# Nanobody swaps against ribosomal protein uL24

The target is large ribosomal subunit protein uL24 from Thermomicrobium roseum.

Target sequence: MAEKIVTGDEVIVIRGKDRGARGRVRQNLPREDRVIVEGVNIVKKHQRAIPGVRQAGIIEMEAPIHVSKVMLICPHCGKPTRVGFRFTETGEKVRYCKKCQQVIEKPALHRRTK

Starting nanobody, numbered sequentially along its chain: QVQLQESGGGLVQAGGSLRLSCAGSGRTVNIEFMAWFRQAPGKEREFVSSIVWDSGETVYRDSVKGRFTIARDNAANAVYLQMNSLKPEDTAVYYCAAEDDDTGREYWGQGTQVTVSS

Here is the predicted structure of the unmutated complex.
């Protein structure tokens, strides 16, 4: 099953308290129709101390946001867009930008920062 | 809910033509695409052609380009596959597929047999 928004996509928040914010999808939660977007929907969480591992404290983390609140930013035309699906001549199902019609490739997995 | 039914298959001599139809029953709000696949005995199911519902953009596997034409009938909520210059290697069960744009659910028909005799 292909997903319209995947990990690594750039998105913009179109509804709610974070409207106008842009960020990269850190994690896709397709069973919940939610995504975790870098810098979006920040909440505070109390972490308990674990002796020898971590100290107690308040951390900030991105909470999941429903996919209906975001739009993909097309890497080719740079505009927020709805995403469609089509087939290649070999039968592969691919995403495409409904505004510029170009194929949206799956983002490369980030390996690490040097 | 969408239910797909293929028709138009049959036995035809090489060089002949057939027109497959696929009609949806029930109500669909937004169809992303409709597509044709085929499966010959002992082989994997393979892509034949597709049409993106909104744009009408068509795609064909190389082996059928110029011989097969996919077309959409908006009023009938149907898709057709005109198959010309048929060859024995086109012999297969042909399946229609559609995807609901809103839910991402895929729908498949039961298939229609096409047999091309040499």
């Amino acid at each position: 099953m292909a997903e319209k928004i995947v990990t690594g996509d750039e998105v913009i928040v179109i509804r709610g308290k974070d409207r106008g914010a842009r960020g990269r999808v850190r994690q896709n939660l397709p069973r919940e129709d939610r995504v975790i977007v870098e810098g979006v929907n920040i909440v505070k969480k109390h972490q308990r101390a674990i002796p020898g591992v971590r100290q107690a404290g308040i951390i900030e983390m991105e909470a999941p946001i429903h996919v209906s609140k975001v739009m993909l930013i097309c890497p080719h035309c740079g505009k927020p867009t709805r995403v469609g699906f089509r087939f290649t001549e070999t039968g592969e199902k691919v995403r495409y930008c409904k505004k510029c019609q170009q194929v949206i490739e799956k983002p490369a997995l980030h390996r690490r920062t040097k | 809910q969408v239910q797909l039914q293929e028709s138009g298959g049959g036995l035809v001599q090489a060089g002949g033509s057939l027109r497959l139809s696929c009609a949806g029953s029930g109500r669909t709000v937004n169809i992303e695409f409709m597509a044709w696949f085929r499966q010959a005995p002992g082989k994997e199911r393979e892509f034949v052609s597709s049409i993106v519902w909104d744009s009408g953009e068509t795609v064909y596997r190389d082996s059928v380009k110029g011989r097969f034409t996919i077309a959409r009938d908006n009023a009938a909520n149907a898709v057709y596959l005109q198959m010309n210059s048929l060859k024995p290697e086109d012999t297969a069960v042909y399946y229609c597929a559609a995807e609901d744009d809103d839910t991402g659910r895929e729908y498949w028909g039961q298939g229609t047999q096409v047999t091309v005799s040499s």

Every structure and binding outcome here is computed, and none has been measured.

## Trial 1

The binder's Glu32, in CDR1, rests against target Gly84 and Phe85, hydrogen-bonds to the Phe85 backbone and forms a salt bridge with target Lys98. What does E32Y do?

Prediction: Predicted affinity is lower, so the starting design remains the template, the best design so far. The variant cannot be placed reliably on the target. Tyrosine lacks the charge to pair with Lys98, and its ring may fit poorly where glutamate reaches the backbone.

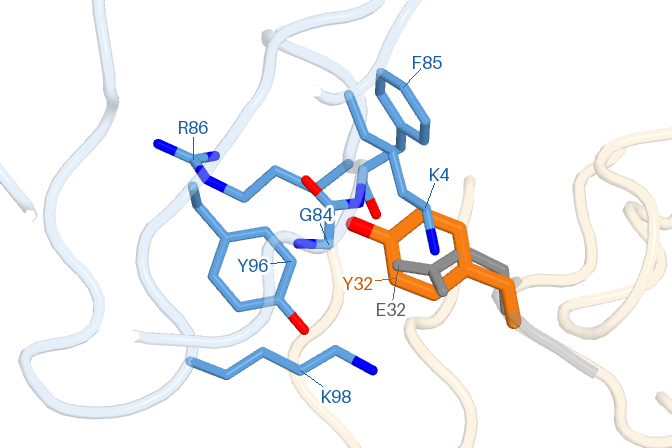
E32Y laid onto the earlier design's pose, with the old side chain gray, the new one orange and target residues, including Gly84, Phe85 and Lys98, blue. These views use one predicted model apiece and draw its polar contacts as dashes; the text counts only contacts that most of the models share.

## Trial 2

Ser50, in the binder's CDR2, lies against target Phe87. How does S50Y, which puts an aromatic ring at this spot, compare with the template?

Prediction: The swap lowers predicted affinity, and no dependable binding mode emerges. Binder Phe33, Phe37 and Phe47 already gather around Phe87, so there may be too little room for another ring.

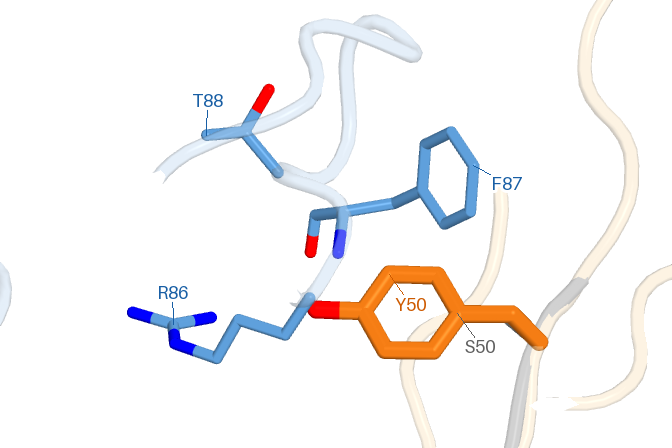
S50Y overlaid on the earlier design's pose, beside target Arg86, Phe87 and Thr88.

## Trial 3

In CDR3, binder Asp101 makes salt bridges with target Lys4, Arg82 and Lys98. D101E keeps the charge and lengthens the side chain by a methylene group. What follows?

Prediction: Predicted affinity is higher, and D101E enters the template. In this model Glu101 pairs only with Lys98, so the contacts do not explain the gain. The longer side chain may meet this basic patch with less strain.

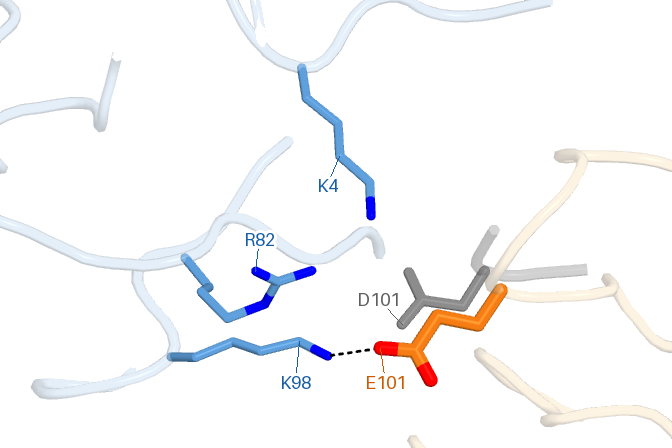
D101E with target Lys4, Arg82 and Lys98.

## Trial 4

In the new template, binder Glu32 touches target Gly84 and Phe85 and hydrogen-bonds to the Phe85 backbone. What happens when E32D shortens this acid?

Prediction: The variant has lower predicted affinity and an uncertain position on the target. Since the charge is unchanged, reach probably matters: aspartate may fall short of the backbone of the target strand.

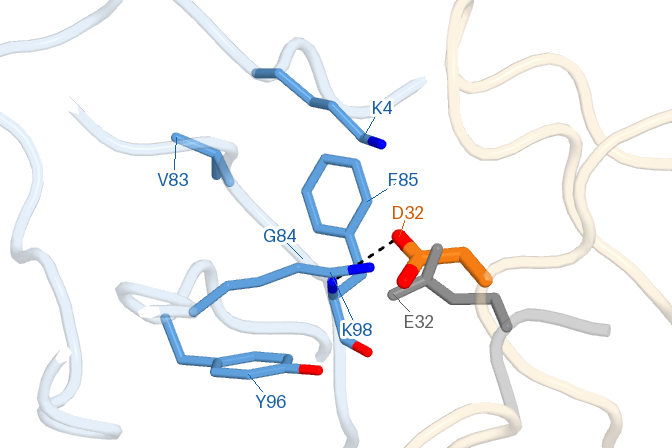
E32D near target Gly84, Phe85, Tyr96 and Lys98.

## Trial 5

Binder Glu101 is paired with target Lys98. How does the design fare with an imidazole ring there, through H at this position, the swap E101H?

Prediction: Predicted affinity is far lower, and the modelled complex is too uncertain to assign contacts. Histidine is mostly neutral, which suggests that the target's nearby lysines and arginine favor the negative charge that both aspartate and glutamate supply.

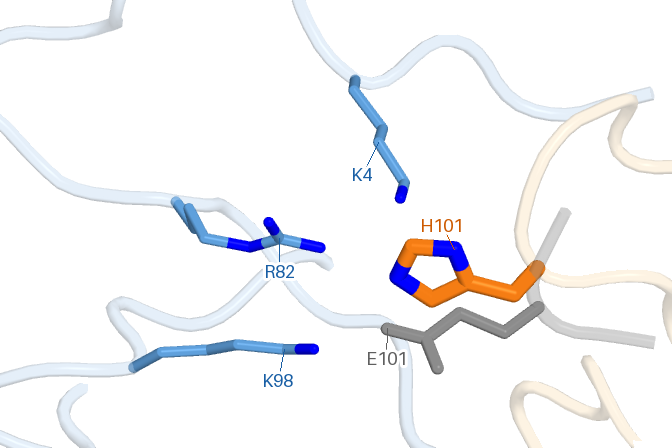
E101H alongside target Lys4, Arg82 and Lys98.

## Trial 6

Glu99, in the binder's CDR3, forms a salt bridge with target Lys93. E99M substitutes a flexible, nonpolar side chain of similar length. Which way does the prediction move?

Prediction: It moves toward lower affinity, and the template keeps Glu99. No trustworthy placement is found. In this background, methionine apparently offers too little to make up for the lost charge pair.

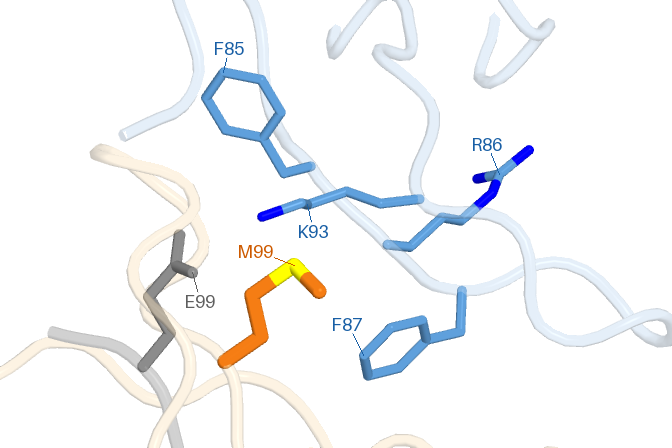
E99M with target Phe85, Phe87 and Lys93.

## Trial 7

The binder's Thr103, also in CDR3, only grazes target Met1. What comes of T103L, which makes the side chain larger and more hydrophobic?

Prediction: Leucine gives lower predicted affinity. It makes no lasting contact with the target, so the swap may simply expose a greasy group to water while removing a hydroxyl that suits the loop.

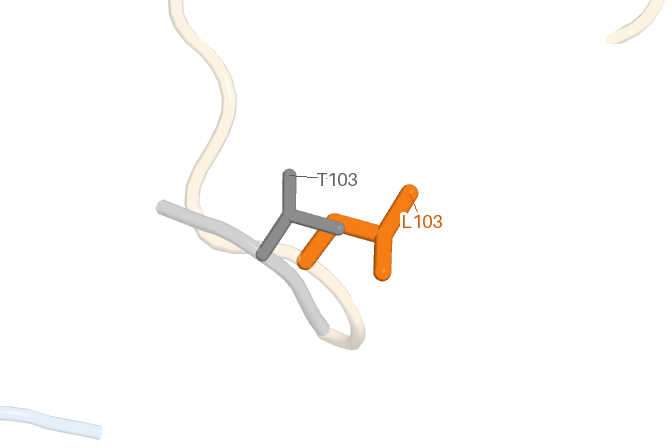
T103L, with no target residue near enough to draw.

## Trial 8

Binder Glu106, late in CDR3, also makes a salt bridge with target Lys93. What is the effect of E106T, a change to a short, neutral, polar residue?

Prediction: Predicted affinity is much lower, with no well-defined complex. Threonine has neither the charge nor the reach of glutamate, and loss of the pairing with Lys93 is the likely cause.

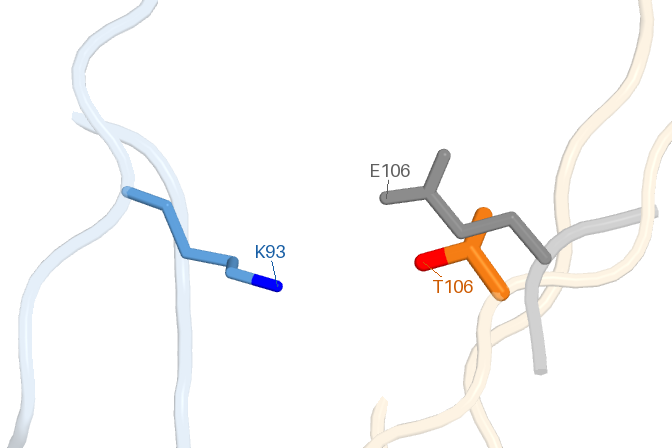
E106T and target Lys93.

## Trial 9

The template still pairs binder Glu106 with target Lys93. E106Y brings a long aromatic side chain tipped with a hydroxyl. How does it compare?

Prediction: Here too, predicted affinity falls far below the template's, and the binder's placement is unreliable. An aromatic ring can interact favorably with a lysine's charge, but it seems a poor substitute for the carboxylate at this site.

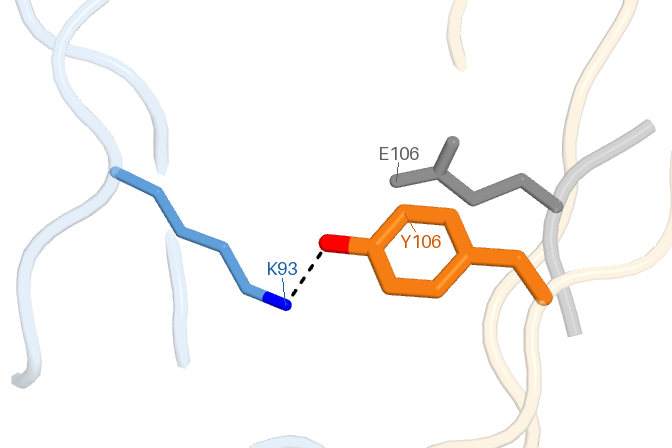
E106Y and target Lys93.

## Trial 10

Val59, in the binder's CDR2, sits against target Phe87, Thr88 and Glu89, where a strand runs into a loop. What does V59Y do there?

Prediction: The result is a far lower predicted affinity, with no credible bound arrangement. Compact valine probably lets the two surfaces approach closely, whereas tyrosine may hold them apart.

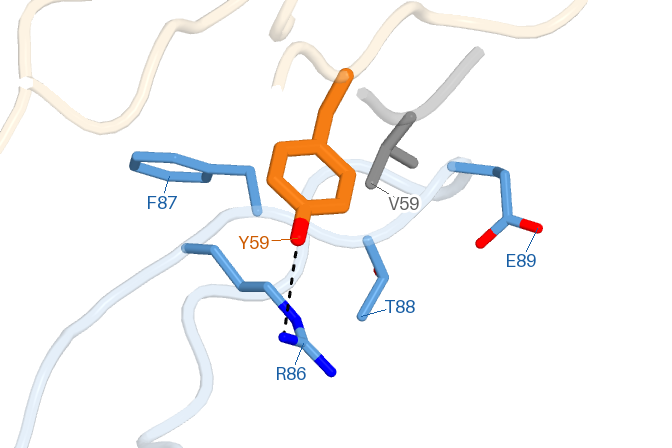
V59Y beside target Phe87, Thr88 and Glu89.

## Trial 11

Binder Thr103 has only a glancing contact with target Met1. T103S keeps its hydroxyl and removes its methyl group. What is the result?

Prediction: Predicted affinity is essentially unchanged, and the template retains threonine. Ser103 brushes Met1 just as lightly. Taken with T103L, this suggests that a small polar residue suits the position while adding little to the interface.

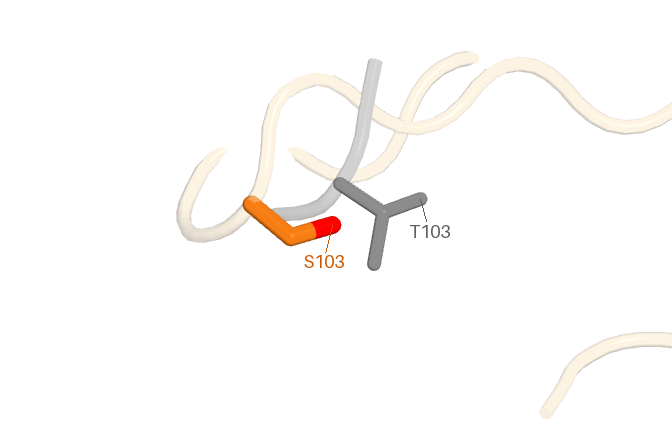
T103S, with no target residue within drawing distance.

## Trial 12

E106M replaces binder Glu106, the salt-bridge partner of target Lys93, with an uncharged side chain of similar length and flexibility. How does the design respond?

Prediction: Its predicted affinity is much lower, and its binding mode is unresolved. Threonine, tyrosine and methionine differ widely in shape yet fare alike, which points to the missing negative charge as the shared cause.

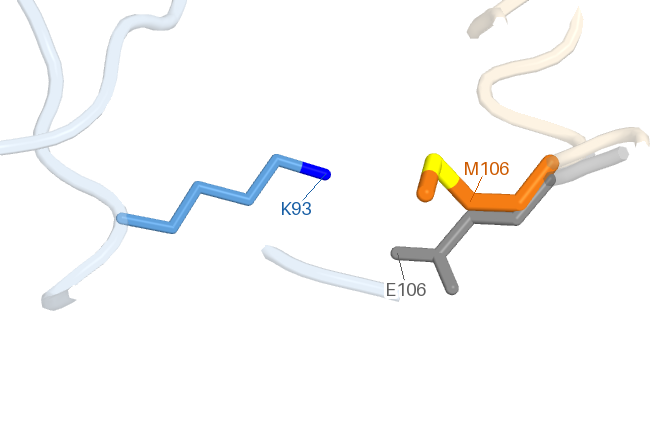
E106M and target Lys93.

## Trial 13

Binder Phe33, in CDR1, contacts target Phe87 and Lys93, while binder Ser55, in CDR2, just reaches target Gln101. What does F33M/S55L do?

Prediction: Together the swaps give far lower predicted affinity and no reliable contacts. Losing the ring beside Phe87 may loosen the hydrophobic center of the interface, and leucine may be left exposed. Neither swap is tried alone, so their shares are unknown.

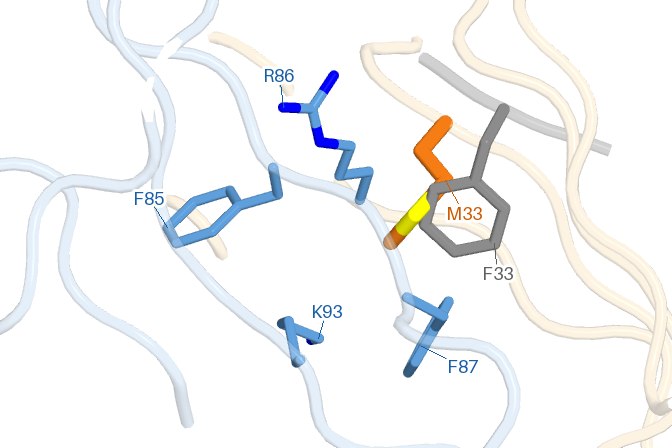
F33M with target Phe85, Phe87 and Lys93.

## Trial 14

Binder Ser50 adjoins target Phe87, and binder Glu106 pairs with target Lys93. S50E/E106D adds an acid at the first site and shortens the acid at the second. What is expected?

Prediction: Much lower affinity is predicted, and the variant finds no settled position. Glu50 may bury a charge against Phe87, Asp106 may not reach Lys93, or both. The pair does not show whether aspartate alone would be tolerated at 106.

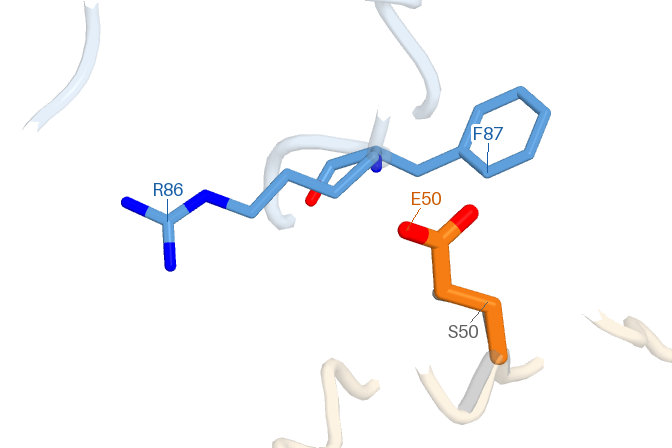
S50E superimposed on the earlier design's pose, near target Arg86 and Phe87.

## Trial 15

In CDR1, binder Glu32 lies along target Gly84 and Phe85 with its hydrogen bond to the Phe85 backbone, and binder Ala35 lightly brushes target Phe87. How does E32F/A35T fare?

Prediction: Predicted affinity is far lower, and the complex is poorly defined. A phenylalanine side chain cannot make that hydrogen bond, and threonine may crowd Phe87. The first explanation agrees with the earlier swaps at 32, but either change could contribute.

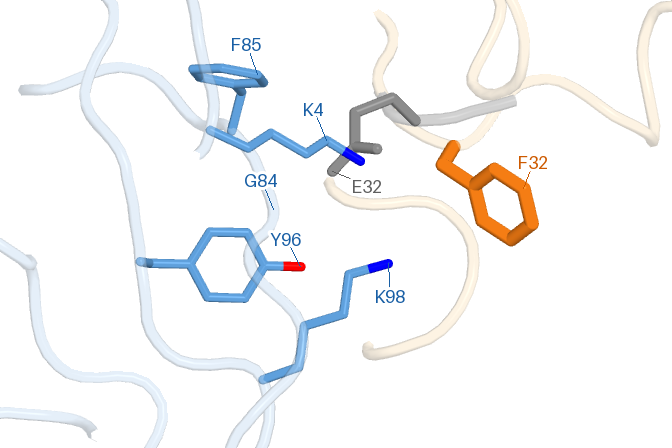
E32F laid onto the earlier design's pose, with target Gly84, Phe85, Tyr96 and Lys98.

## Trial 16

E32K/V52Q reverses the charge of binder Glu32, next to target Gly84 and Phe85. It also puts a polar residue at binder Val52, in CDR2, which leans on target Arg86 and Tyr96. What happens?

Prediction: This pair leaves predicted affinity much lower, with no convincing placement. Lysine could be repelled by target Lys4 and Lys98, and glutamine could disturb a snug nonpolar contact. The two effects cannot be separated here.

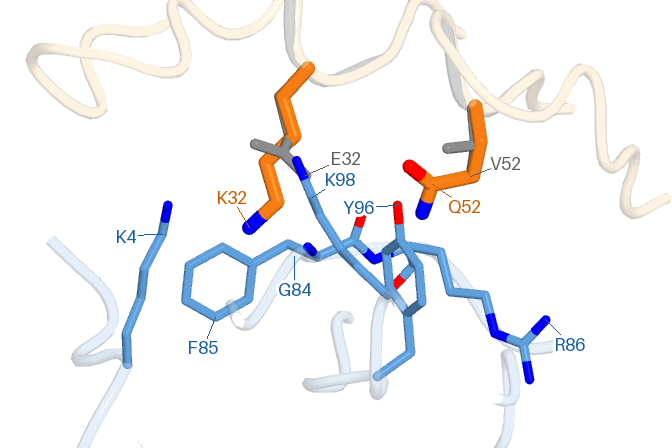
E32K/V52Q overlaid on the earlier design's pose, near target Phe85, Arg86, Tyr96 and Lys98.

## Trial 17

Gly104, in the binder's CDR3, has no persistent contact with the target. What does G104T do by giving it a small branched side chain?

Prediction: The swap yields higher predicted affinity, and the template now carries D101E/G104T. Thr104 rests against target Phe85. Elsewhere, binder Glu32 gains a hydrogen bond to target Tyr96, while binder Ser50 loses contact with target Phe87. The added packing probably helps, and replacing glycine may also make the loop less floppy.

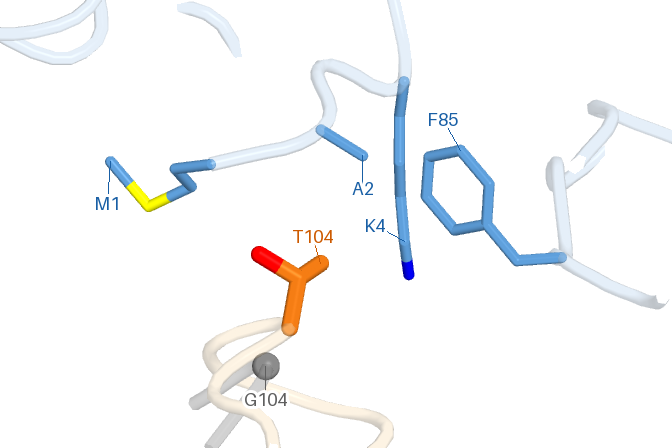
G104T with target Met1, Ala2, Lys4 and Phe85.

## Trial 18

Binder Phe33 now touches target Phe85, Phe87 and Lys93, and binder Glu99 keeps its salt bridge with Lys93. F33Y/E99M adds a hydroxyl to the ring and removes the acid. What is the combined effect?

Prediction: Predicted affinity is higher, and both swaps join the template. Tyr33 stays against Phe85 and Phe87 and hydrogen-bonds to Lys93, while Met99 lies against Phe85 and Lys93. Binder Ser50 regains its contact with Phe87, and binder Thr104 now touches target Ala2 and hydrogen-bonds to its backbone.

E99M alone lowers predicted affinity in trial 6, so context matters. Tyrosine may take over as a polar partner for Lys93, freeing position 99 for nonpolar packing. However, F33Y is not tried alone and the template has also gained Thr104, so the credit cannot be assigned to either swap.

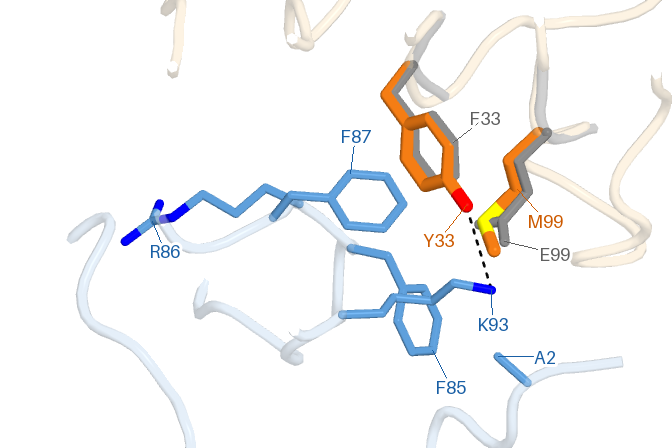
F33Y/E99M with target Ala2, Phe85, Phe87 and Lys93.

## Trial 19

Binder Tyr33 spans target Phe85 and Phe87 and hydrogen-bonds to target Lys93. How does Y33V, with its smaller aliphatic side chain, compare?

Prediction: With valine, predicted affinity is far lower, so Tyr33 stays. Val33 touches target Arg86 and Phe87 but gives up Phe85 and the bond to Lys93.

Its neighbors adjust: binder Glu32 settles against target Tyr96, and binder Met99 reaches Phe87. Binder Thr104 gains a backbone hydrogen bond to Lys93 but loses its hold on target Ala2 and Lys4. The ring probably both fills the space by the target's phenylalanines and helps position CDR3, and the new contacts do not appear to compensate.

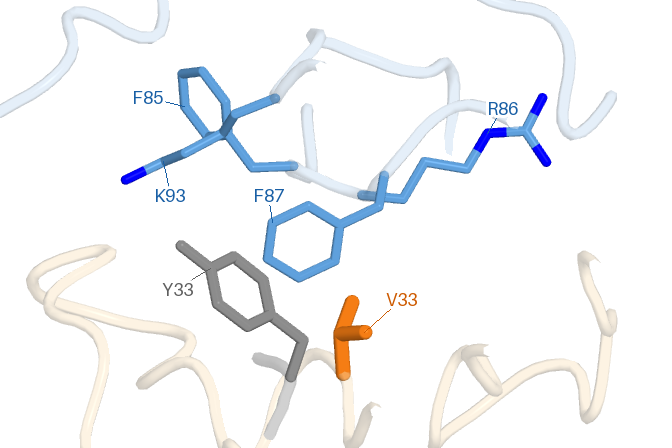
Y33V with target Phe85, Arg86, Phe87 and Lys93.

## The final design

The best design is the template from trial 18, carrying F33Y/E99M/D101E/G104T. Its predicted affinity is far higher than that of the starting nanobody, and its interface is modelled with moderate confidence.

Final sequence: QVQLQESGGGLVQAGGSLRLSCAGSGRTVNIEYMAWFRQAPGKEREFVSSIVWDSGETVYRDSVKGRFTIARDNAANAVYLQMNSLKPEDTAVYYCAAMDEDTTREYWGQGTQVTVSS

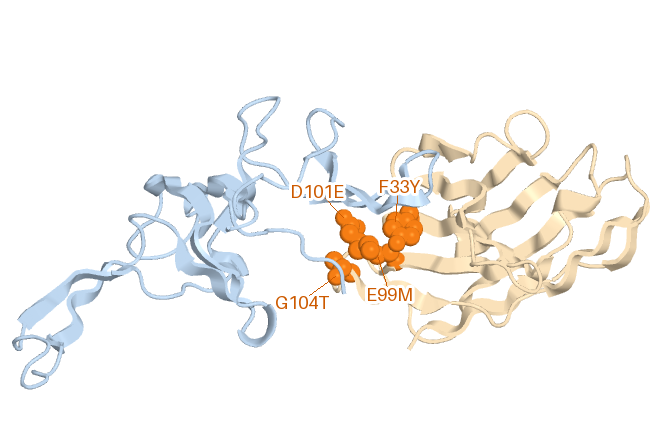
The whole final complex, with the target pale blue, the binder pale orange and the side chains that differ from the start as orange spheres.

## What this target wants from a binder

The predictions favor a close-fitting, largely nonpolar surface over target Phe85 and Phe87. An aromatic residue at binder position 33 spans both, and framework Phe37 and Phe47 help enclose Phe87. The best combination has binder Tyr33 with Met99, plus Thr104 reaching the target's N-terminal Ala2 and Lys4.

Around this center, the predictions favor acids facing the target's basic residues. Binder Glu106 pairs with target Lys93, Glu101 with target Arg82 and Lys98, and Glu32 engages the target's Phe85 backbone, Tyr96 and Lys98. Glutamate is preferred to aspartate at 32 and 101. Binder Asp54, Glu57 and Lys65 form salt bridges with target Lys98, Arg86 and Glu89 respectively, though no swap tests their worth.

The predictions disfavor removing the charge at binder positions 32, 101 or 106, or losing the ring at 33. They also argue against tyrosine at 50 or 59, where compact side chains do better, and against leucine at 103, where a small polar residue is enough.